# Varying a minibinder against a YhcH/YjgK/YiaL family protein

The target is a YhcH/YjgK/YiaL family protein from Bacillota.

Target sequence: MIYASLNAKKGNYQYPAAINTALEFLAKPETAELPVGRYELDGDNIFVLIQDQTTAPVENKRAESHRNYIDIQYLFTGKEVQGYAPLLPGVTGEEPAGKDNIFYETVENEQFVTLHPGEFTVYFTNDIHRPNCTMDEPVNIHKAVVKIKESLIK

Starting binder sequence: SPLTPPEALAELERIVQRLEQLGRMVEGQGASEVLHIAYRNIVENLEEARREAREAGLSPDEQEQADRYVEQAEVHIRELRRALARQ

Backbone model:
């Protein structure tokens, strides 16, 4: 799991190439203005979901992990709380057929980060995350979720 | 699973709205790599939405509405293509 900012004082860190490609796209001012939808940077290997969401209390959001895709979650506007926990041996979730998602009813030792505009998280396939939360009033958020096929990183 | 007729029509309408919004961005900001990527992806999404509408079992009236959305989308695509080519 990574939590960082595109506005970091020393600039962006050099990650694996696919992550850098995604972060470079997110950093362009026009990206924040794109219509809600799906945008392929490299077919199904790297694609961007531009989303408008309304945050809700943590108890109203599901925790999840992904089978084959890494998530980069980037906030354009608003404020978003995200839960995180490592996916440890013996932890099981609901695995819907034909979906990349695995859902978890309970999450032990869950940690929370608060994203502000210009900040991002990276969740690898061994990370549990709970997006679109608030611990305060619900707010509207404009965000990107970049999906990167895990094979590009390993 | 195939879309229902209402779902297929709603998808075509959303694509028209996305093309219109992209047109406003190009007019306000000019062309860029991001806007070229967006244009390509929305056009591909239109082609997918057209296939889904063909498979949805539209009535004659619903087909006529789908054709109107496709025509609106094509107008926006022509304007976008011209605007993006001025670079």
């Amino acid at each position: 799991m990574i939590y960082a900012s595109l506005n970091a004082k020393k600039g962006n860190y050099q990650y694996p190439a696919a992550i850098n490609t995604a972060l470079e796209f997110l950093a362009k001012p026009e990206t924040a203005e794109l219509p809600v939808g799906r945008y392929e940077l490299d077919g199904d290997n790297i694609f961007v979901l531009i989303q408008d969401q309304t945050t809700a209390p943590v108890e109203n959001k599901r925790a999840e992990s992904h089978r084959n895709y890494i998530d980069i979650q980037y906030l354009f506007t608003g404020k978003e709380v995200q839960g995180y926990a490592p996916l440890l041996p013996g932890v099981t979730g609901e695995e819907p057929a034909g979906k990349d998602n695995i859902f978890y009813e309970t999450v032990e030792n869950e940690q929370f980060v608060t994203l502000h505009p210009g900040e991002f998280t990276v969740y690898f396939t061994n990370d549990i995350h709970r997006p679109n939360c608030t611990m305060d009033e619900p707010v509207n958020i404009h965000k990107a979720v970049v999906k990167i096929k895990e094979s590009l990183i390993k | 699973s195939p879309l229902t007729p209402p779902e297929a029509l709603a998808e075509l309408e959303r694509i028209v709205q996305r093309l219109e919004q992209l047109g406003r961005m190009v007019e306000g900001q000019g062309a860029s790599e991001v806007l070229h990527i967006a244009y390509r992806n929305i056009v591909e999404n239109l082609e997918e939405a057209r296939r889904e509408a063909r498979e949805a079992g539209l009535s004659p009236d619903e087909q006529e509405q789908a054709d109107r959305y496709v025509e609106q989308a094509e107008v926006h695509i022509r304007e976008l293509r011209r605007a993006l080519a001025r670079q």

All structures and effects on binding described here are computed predictions that have not been tested by experiment.

## 1. A38G

In the starting binder, our first parent sequence, A38 on helix 2 rests against target Y39. The A38G variant is predicted to be roughly affinity-neutral. Glycine only grazes target L34 and Y39, so the lost methyl group seems to matter little in this background. The parent keeps alanine.

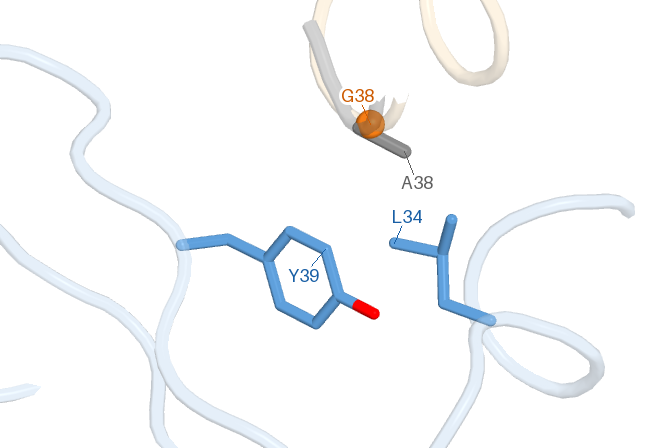
A38G near target L34 and Y39, with the old side chain in gray, the new residue in orange and target residues in blue. The close-ups each come from a single predicted structure, whose polar contacts are dashed; the text follows the consensus of the predictions, so the two can differ.

## 2. M25K

M25K replaces a helix 1 methionine that lies against target E33 and L34. The predicted outcome for binding is a steep decline, and the mutation is dropped. The design has no reliably modeled binding position, but a plausible cause is that lysine brings a charge to a spot suited to nonpolar packing.

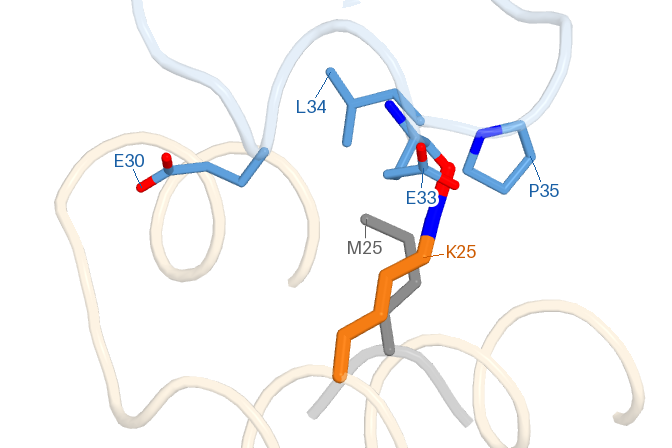
M25K beside target E30, E33, L34 and P35.

## 3. L35K

Binder L35, on helix 2, makes only glancing contact with target E30. If L35K is applied, binding is expected to go up. The lysine also just brushes E30, and binder R18 loses a hydrogen bond to the backbone of target V36, so direct contacts do not explain the gain. A positive charge may simply suit the acidic neighbor better. L35K joins the parent sequence.

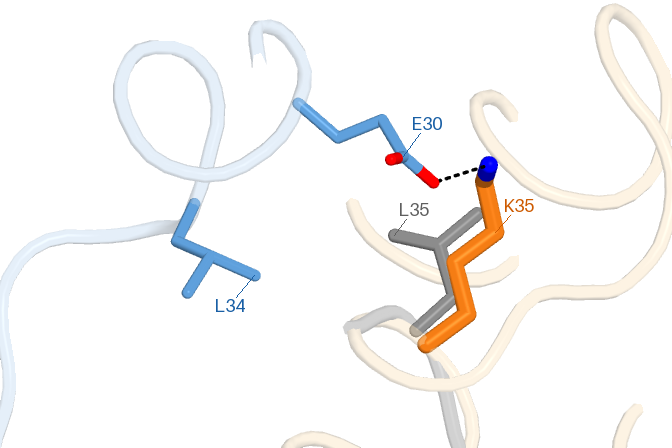
L35K with target E30 and L34.

## 4. K35R

K35R exchanges that lysine, at the fringe of target E30, for arginine. With it in place, predicted binding falls, and no dependable arrangement of the complex emerges. Both residues are positive, which suggests that side-chain shape matters as well as charge. Lysine stays.

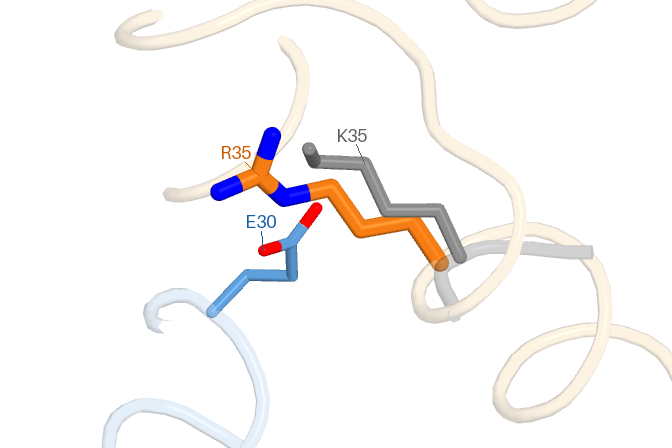
K35R next to target E30.

## 5. V34S

Binder V34, near the start of helix 2, nestles among target F25, K28, E30 and L34. The V34S variant is predicted to reduce affinity sharply and is set aside. Its placement on the target is uncertain, but a small polar serine probably cannot replace the packing of valine's branched, nonpolar side chain.

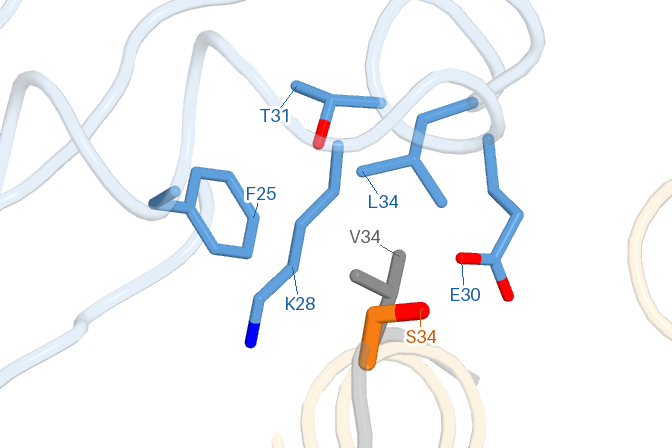
V34S laid onto the earlier design's pose, with target F25, K28, E30, T31 and L34.

## 6. R18F

R18F puts an aromatic ring on helix 1, where arginine leans on target P35. The computed outcome is a decline in binding, so the parent is unchanged. The modeling gives no trustworthy view of the new contacts. The rigid, bulky ring may fit poorly against this target loop.

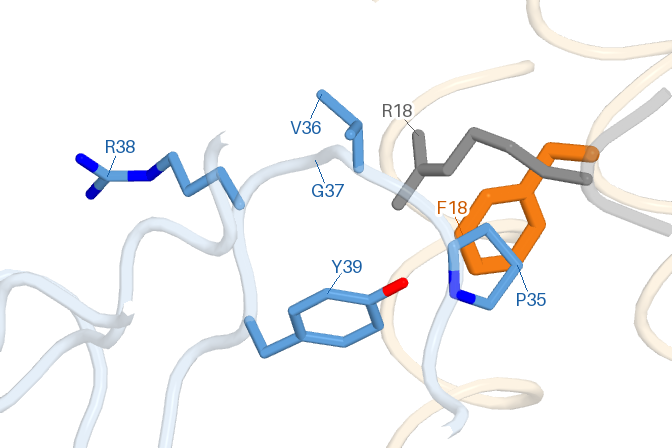
R18F along target P35, V36, G37, R38 and Y39.

## 7. A38G

A38G again removes the methyl group that meets target Y39, now in a parent carrying L35K. Binding is predicted to go down steeply, with no well-defined complex. Glycine sacrifices packing and tends to loosen helices, a cost that apparently depends on the surrounding sequence, since design 1 tolerates it. The contacts do not explain the difference. Alanine is retained.

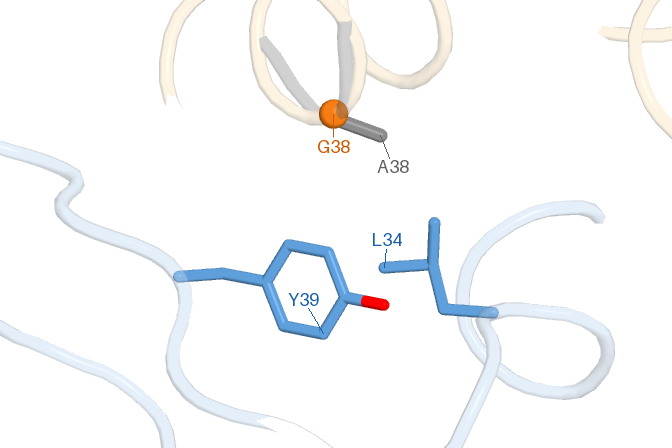
A38G opposite target L34 and Y39.

## 8. R18N

R18N shortens the binder side chain that touches target P35 and removes its charge. With this mutation in place, predicted binding rises. Asparagine keeps the P35 contact, while binder R40 gains a hydrogen bond to the backbone of target E40. A compact polar residue may fit this loop better than arginine or phenylalanine does. R18N is carried forward.

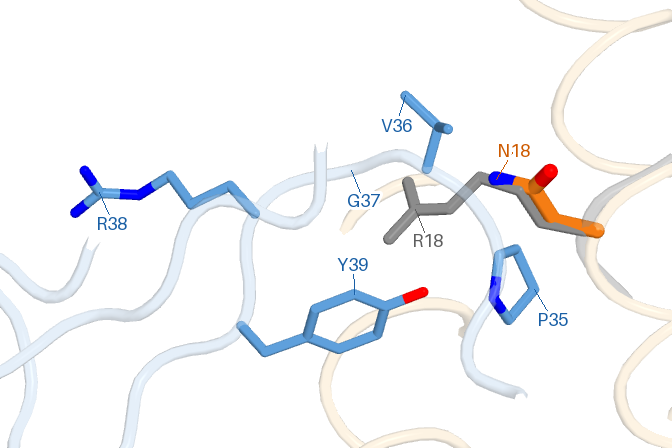
R18N alongside the target stretch from P35 to Y39.

## 9. M25E

In the updated parent, binder M25 contacts target E30, E33 and L34. M25E is predicted to be a strongly affinity-reducing change and is not kept. The complex cannot be placed with confidence, though repulsion from the two target glutamates is plausible. Since lysine also fares badly, the loss of nonpolar packing may be the shared cause.

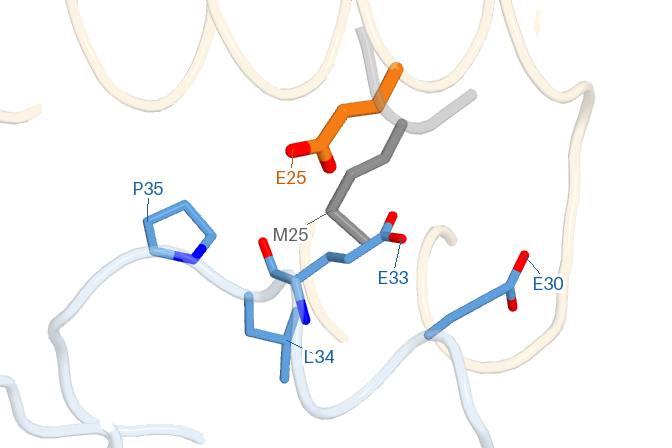
M25E near target E30, E33, L34 and P35.

## 10. I37N

I37N changes a helix 2 isoleucine that sits against target F25 and L41. The modeled result is a large decline in binding, and isoleucine stays. There is no reliable structure to inspect, but a polar amide is probably a poor partner for those two hydrophobic side chains.

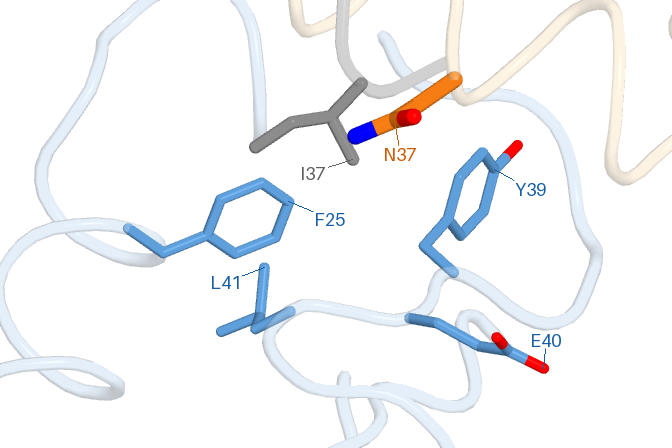
I37N with target F25, Y39, E40 and L41.

## 11. S32Y

Binder S32 lies in the loop between helices 1 and 2 and has no persistent target contact in this parent. If S32Y is applied, binding is expected to drop sharply. Tyrosine finds no lasting partner either, leaving the loss unexplained by contacts. Its bulk might disturb the turn between the helices. The parent keeps serine.

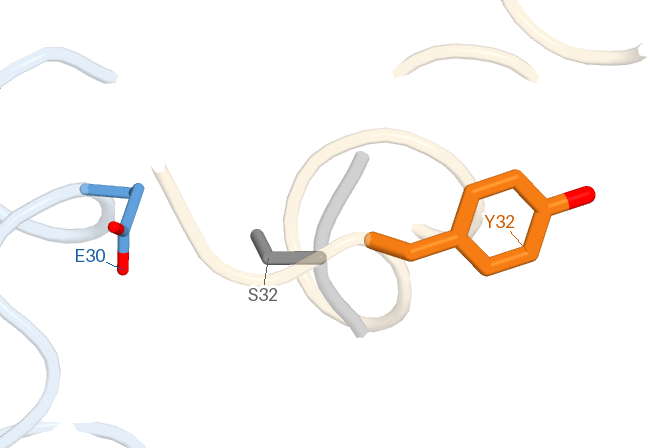
S32Y and target E30.

## 12. N41S

Binder N41, on helix 2, touches target Y39 and hydrogen-bonds to the backbone of target E40. With N41S in place, computed binding rises, and this design becomes the parent sequence.

Serine preserves both interactions while others rearrange. Binder Q29 and S32 gain hydrogen bonds to target E33 and E30, respectively, and binder I42 meets target Y39. Meanwhile, binder M25 loses contact with target E30 and L34, and binder R40 loses its bond to the target E40 backbone. The smaller side chain may let the helices settle more favorably overall.

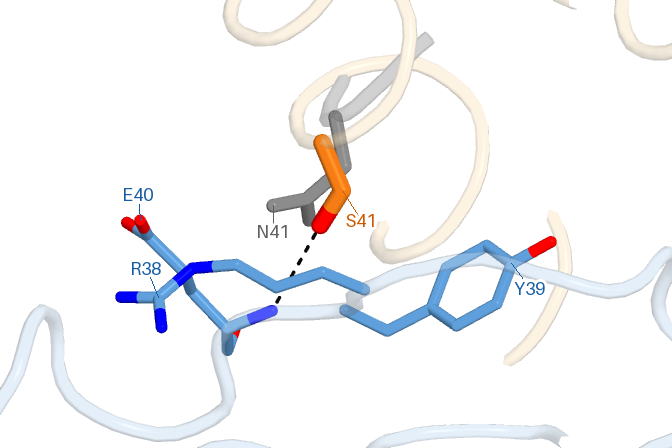
N41S beside target R38, Y39 and E40.

## 13. V34S

V34S returns in the new parent, where valine still sits among target F25, K28, E30 and L34. The variant is predicted to have much lower affinity. Serine touches and hydrogen-bonds to target E30 but gives up the other three partners, although binder M25 regains target L34. The hydrogen bond apparently cannot pay for the lost nonpolar packing, and valine remains.

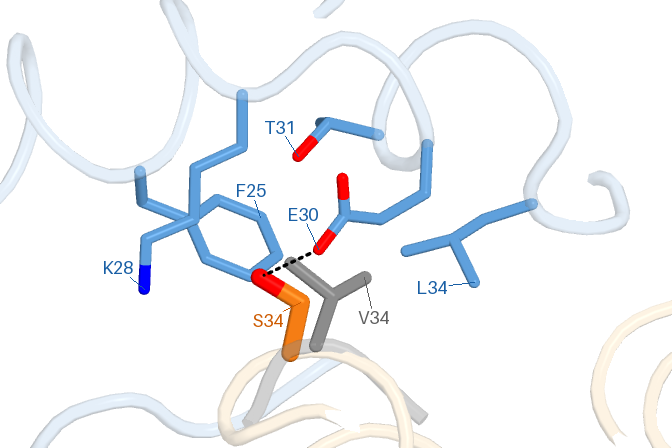
V34S among target F25, K28, E30, T31 and L34.

## 14. E44R

E44R reverses the charge of a helix 2 glutamate that lies close to the similarly negative target E40. The predicted outcome for binding is an improvement. Arginine hardly contacts E40, so the benefit probably comes from relieving repulsion, perhaps with some attraction at a distance. E44R enters the parent sequence.

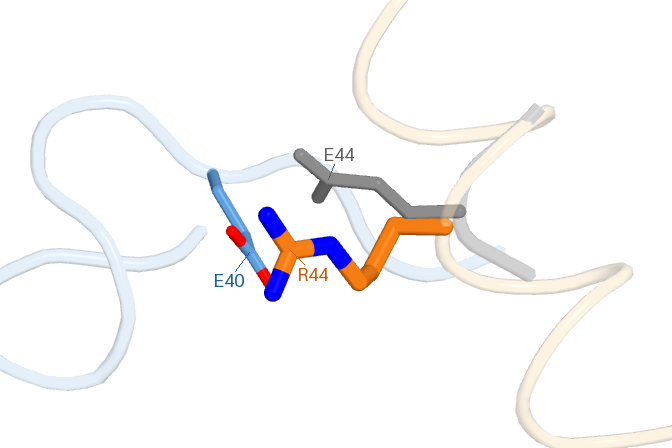
E44R opposite target E40.

## 15. S32N

Binder S32 now hydrogen-bonds to target E30. If S32N is applied, binding is expected to stay about flat. Asparagine keeps that bond and adds packing against E30, but a salt bridge that binder K35 makes with E30 in the parent disappears. The gain and loss may cancel, and serine is retained.

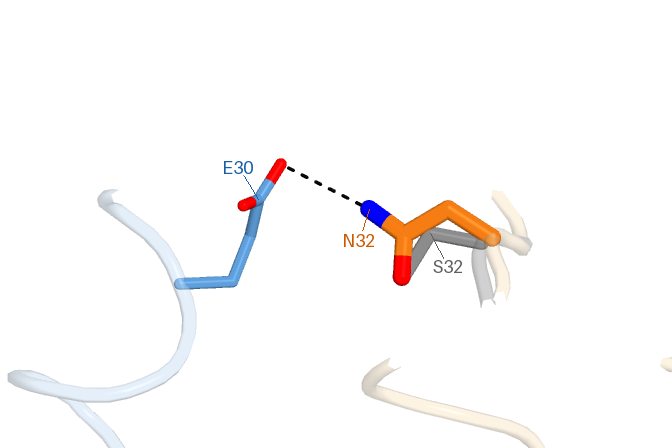
S32N next to target E30.

## 16. N18R

Binder N18 rests on target P35 and, in this parent, hydrogen-bonds to the backbone of target V36. With N18R restoring the starting residue, predicted binding falls steeply. Arginine makes both contacts too, and binder M25 picks up target L34, but binder Q21 loses its hydrogen bond to the backbone of target E33. The longer side chain may disturb how helix 1 sits, consistent with design 8. Asparagine stays.

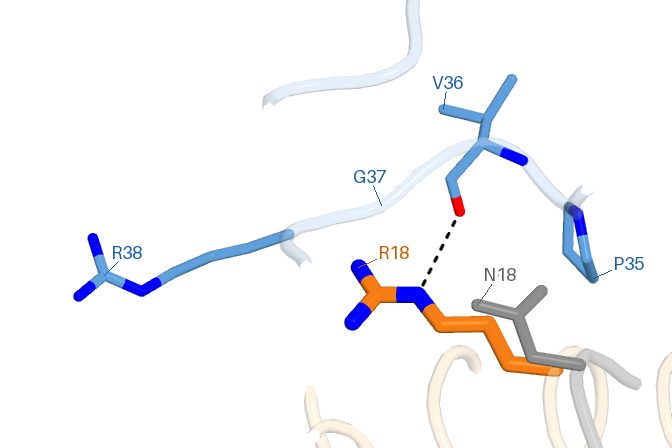
N18R with target P35, V36, G37 and R38.

## 17. A38M

A38M places a long side chain where the binder's alanine meets target Y39. This variant is predicted to reduce affinity greatly and is discarded. The binder shifts, with methionine lying against target Y15, P16, I19 and F124. Binder M25 and Q29 lose their contacts with target E33, and binder V34 leaves target F25. Methionine is probably too large for the original arrangement.

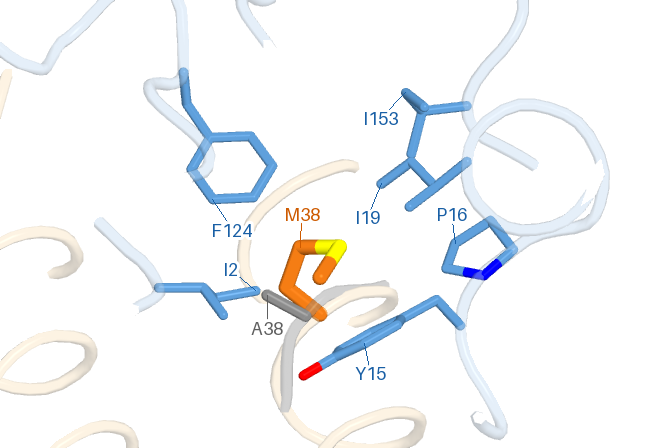
A38M with the old binder laid onto the new pose, near target Y15, P16, I19 and F124.

## 18. Q21R

Q21R replaces a helix 1 glutamine that hydrogen-bonds to the backbone of target E33 and lies against target P35. The computed outcome is essentially no change in binding. Arginine reproduces both interactions, suggesting that reach and a hydrogen bond donor matter more here than charge. The parent keeps glutamine.

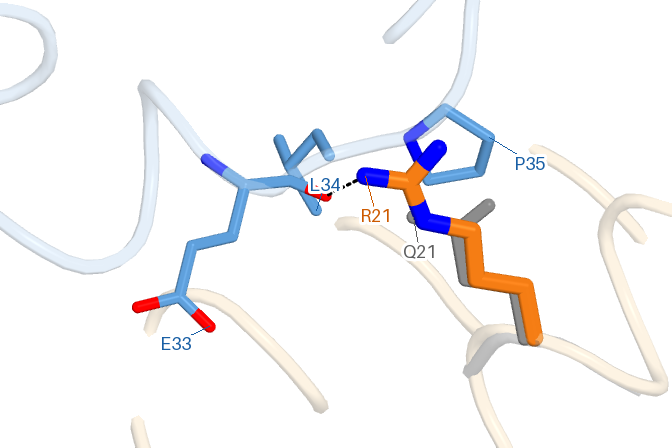
Q21R beside target E33, L34 and P35.

## The best design and what the target favors

Design 14 is the best of the series. It carries R18N, L35K, N41S and E44R, is predicted to bind far better than the start, and has a confidently modeled interface.

Final binder sequence: SPLTPPEALAELERIVQNLEQLGRMVEGQGASEVKHIAYRSIVRNLEEARREAREAGLSPDEQEQADRYVEQAEVHIRELRRALARQ

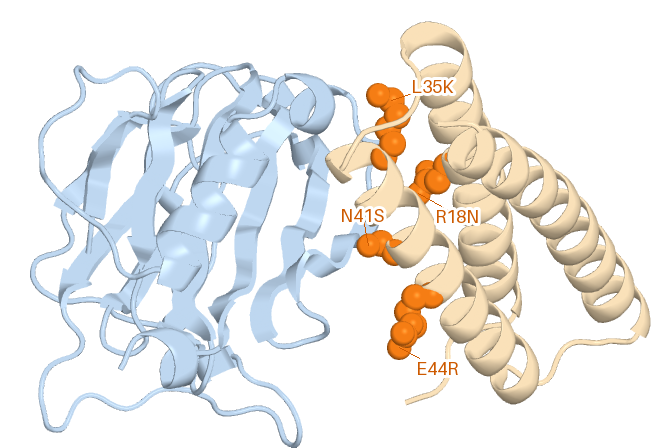
The whole final complex, with the target in pale blue, the binder in pale orange and side chains that differ from the start as orange spheres.

The predictions favor a nonpolar center: binder V34 against target F25 and L34, binder I37 against target F25 and L41, and binder A38 and I42 against target Y39. Binder M25, which lies on target E33, is preferred over both lysine and glutamate.

Around that center, they favor polar side chains that reach the target's backbone. Compact N18 and S41 on the binder bond to target V36 and E40, respectively, while either glutamine or arginine at binder position 21 reaches target E33. Near target E30, the preferred binder residues are serine or asparagine at 32 and lysine, ahead of leucine or arginine, at 35. Near target E40, arginine is favored over glutamate at binder position 44.

The binder changes that the predictions argue against are small polar residues at 34 and 37, charge at 25, and bulky side chains at 18, 32 and 38. Glycine at 38 is also a risk, tolerated in one background and very costly in another.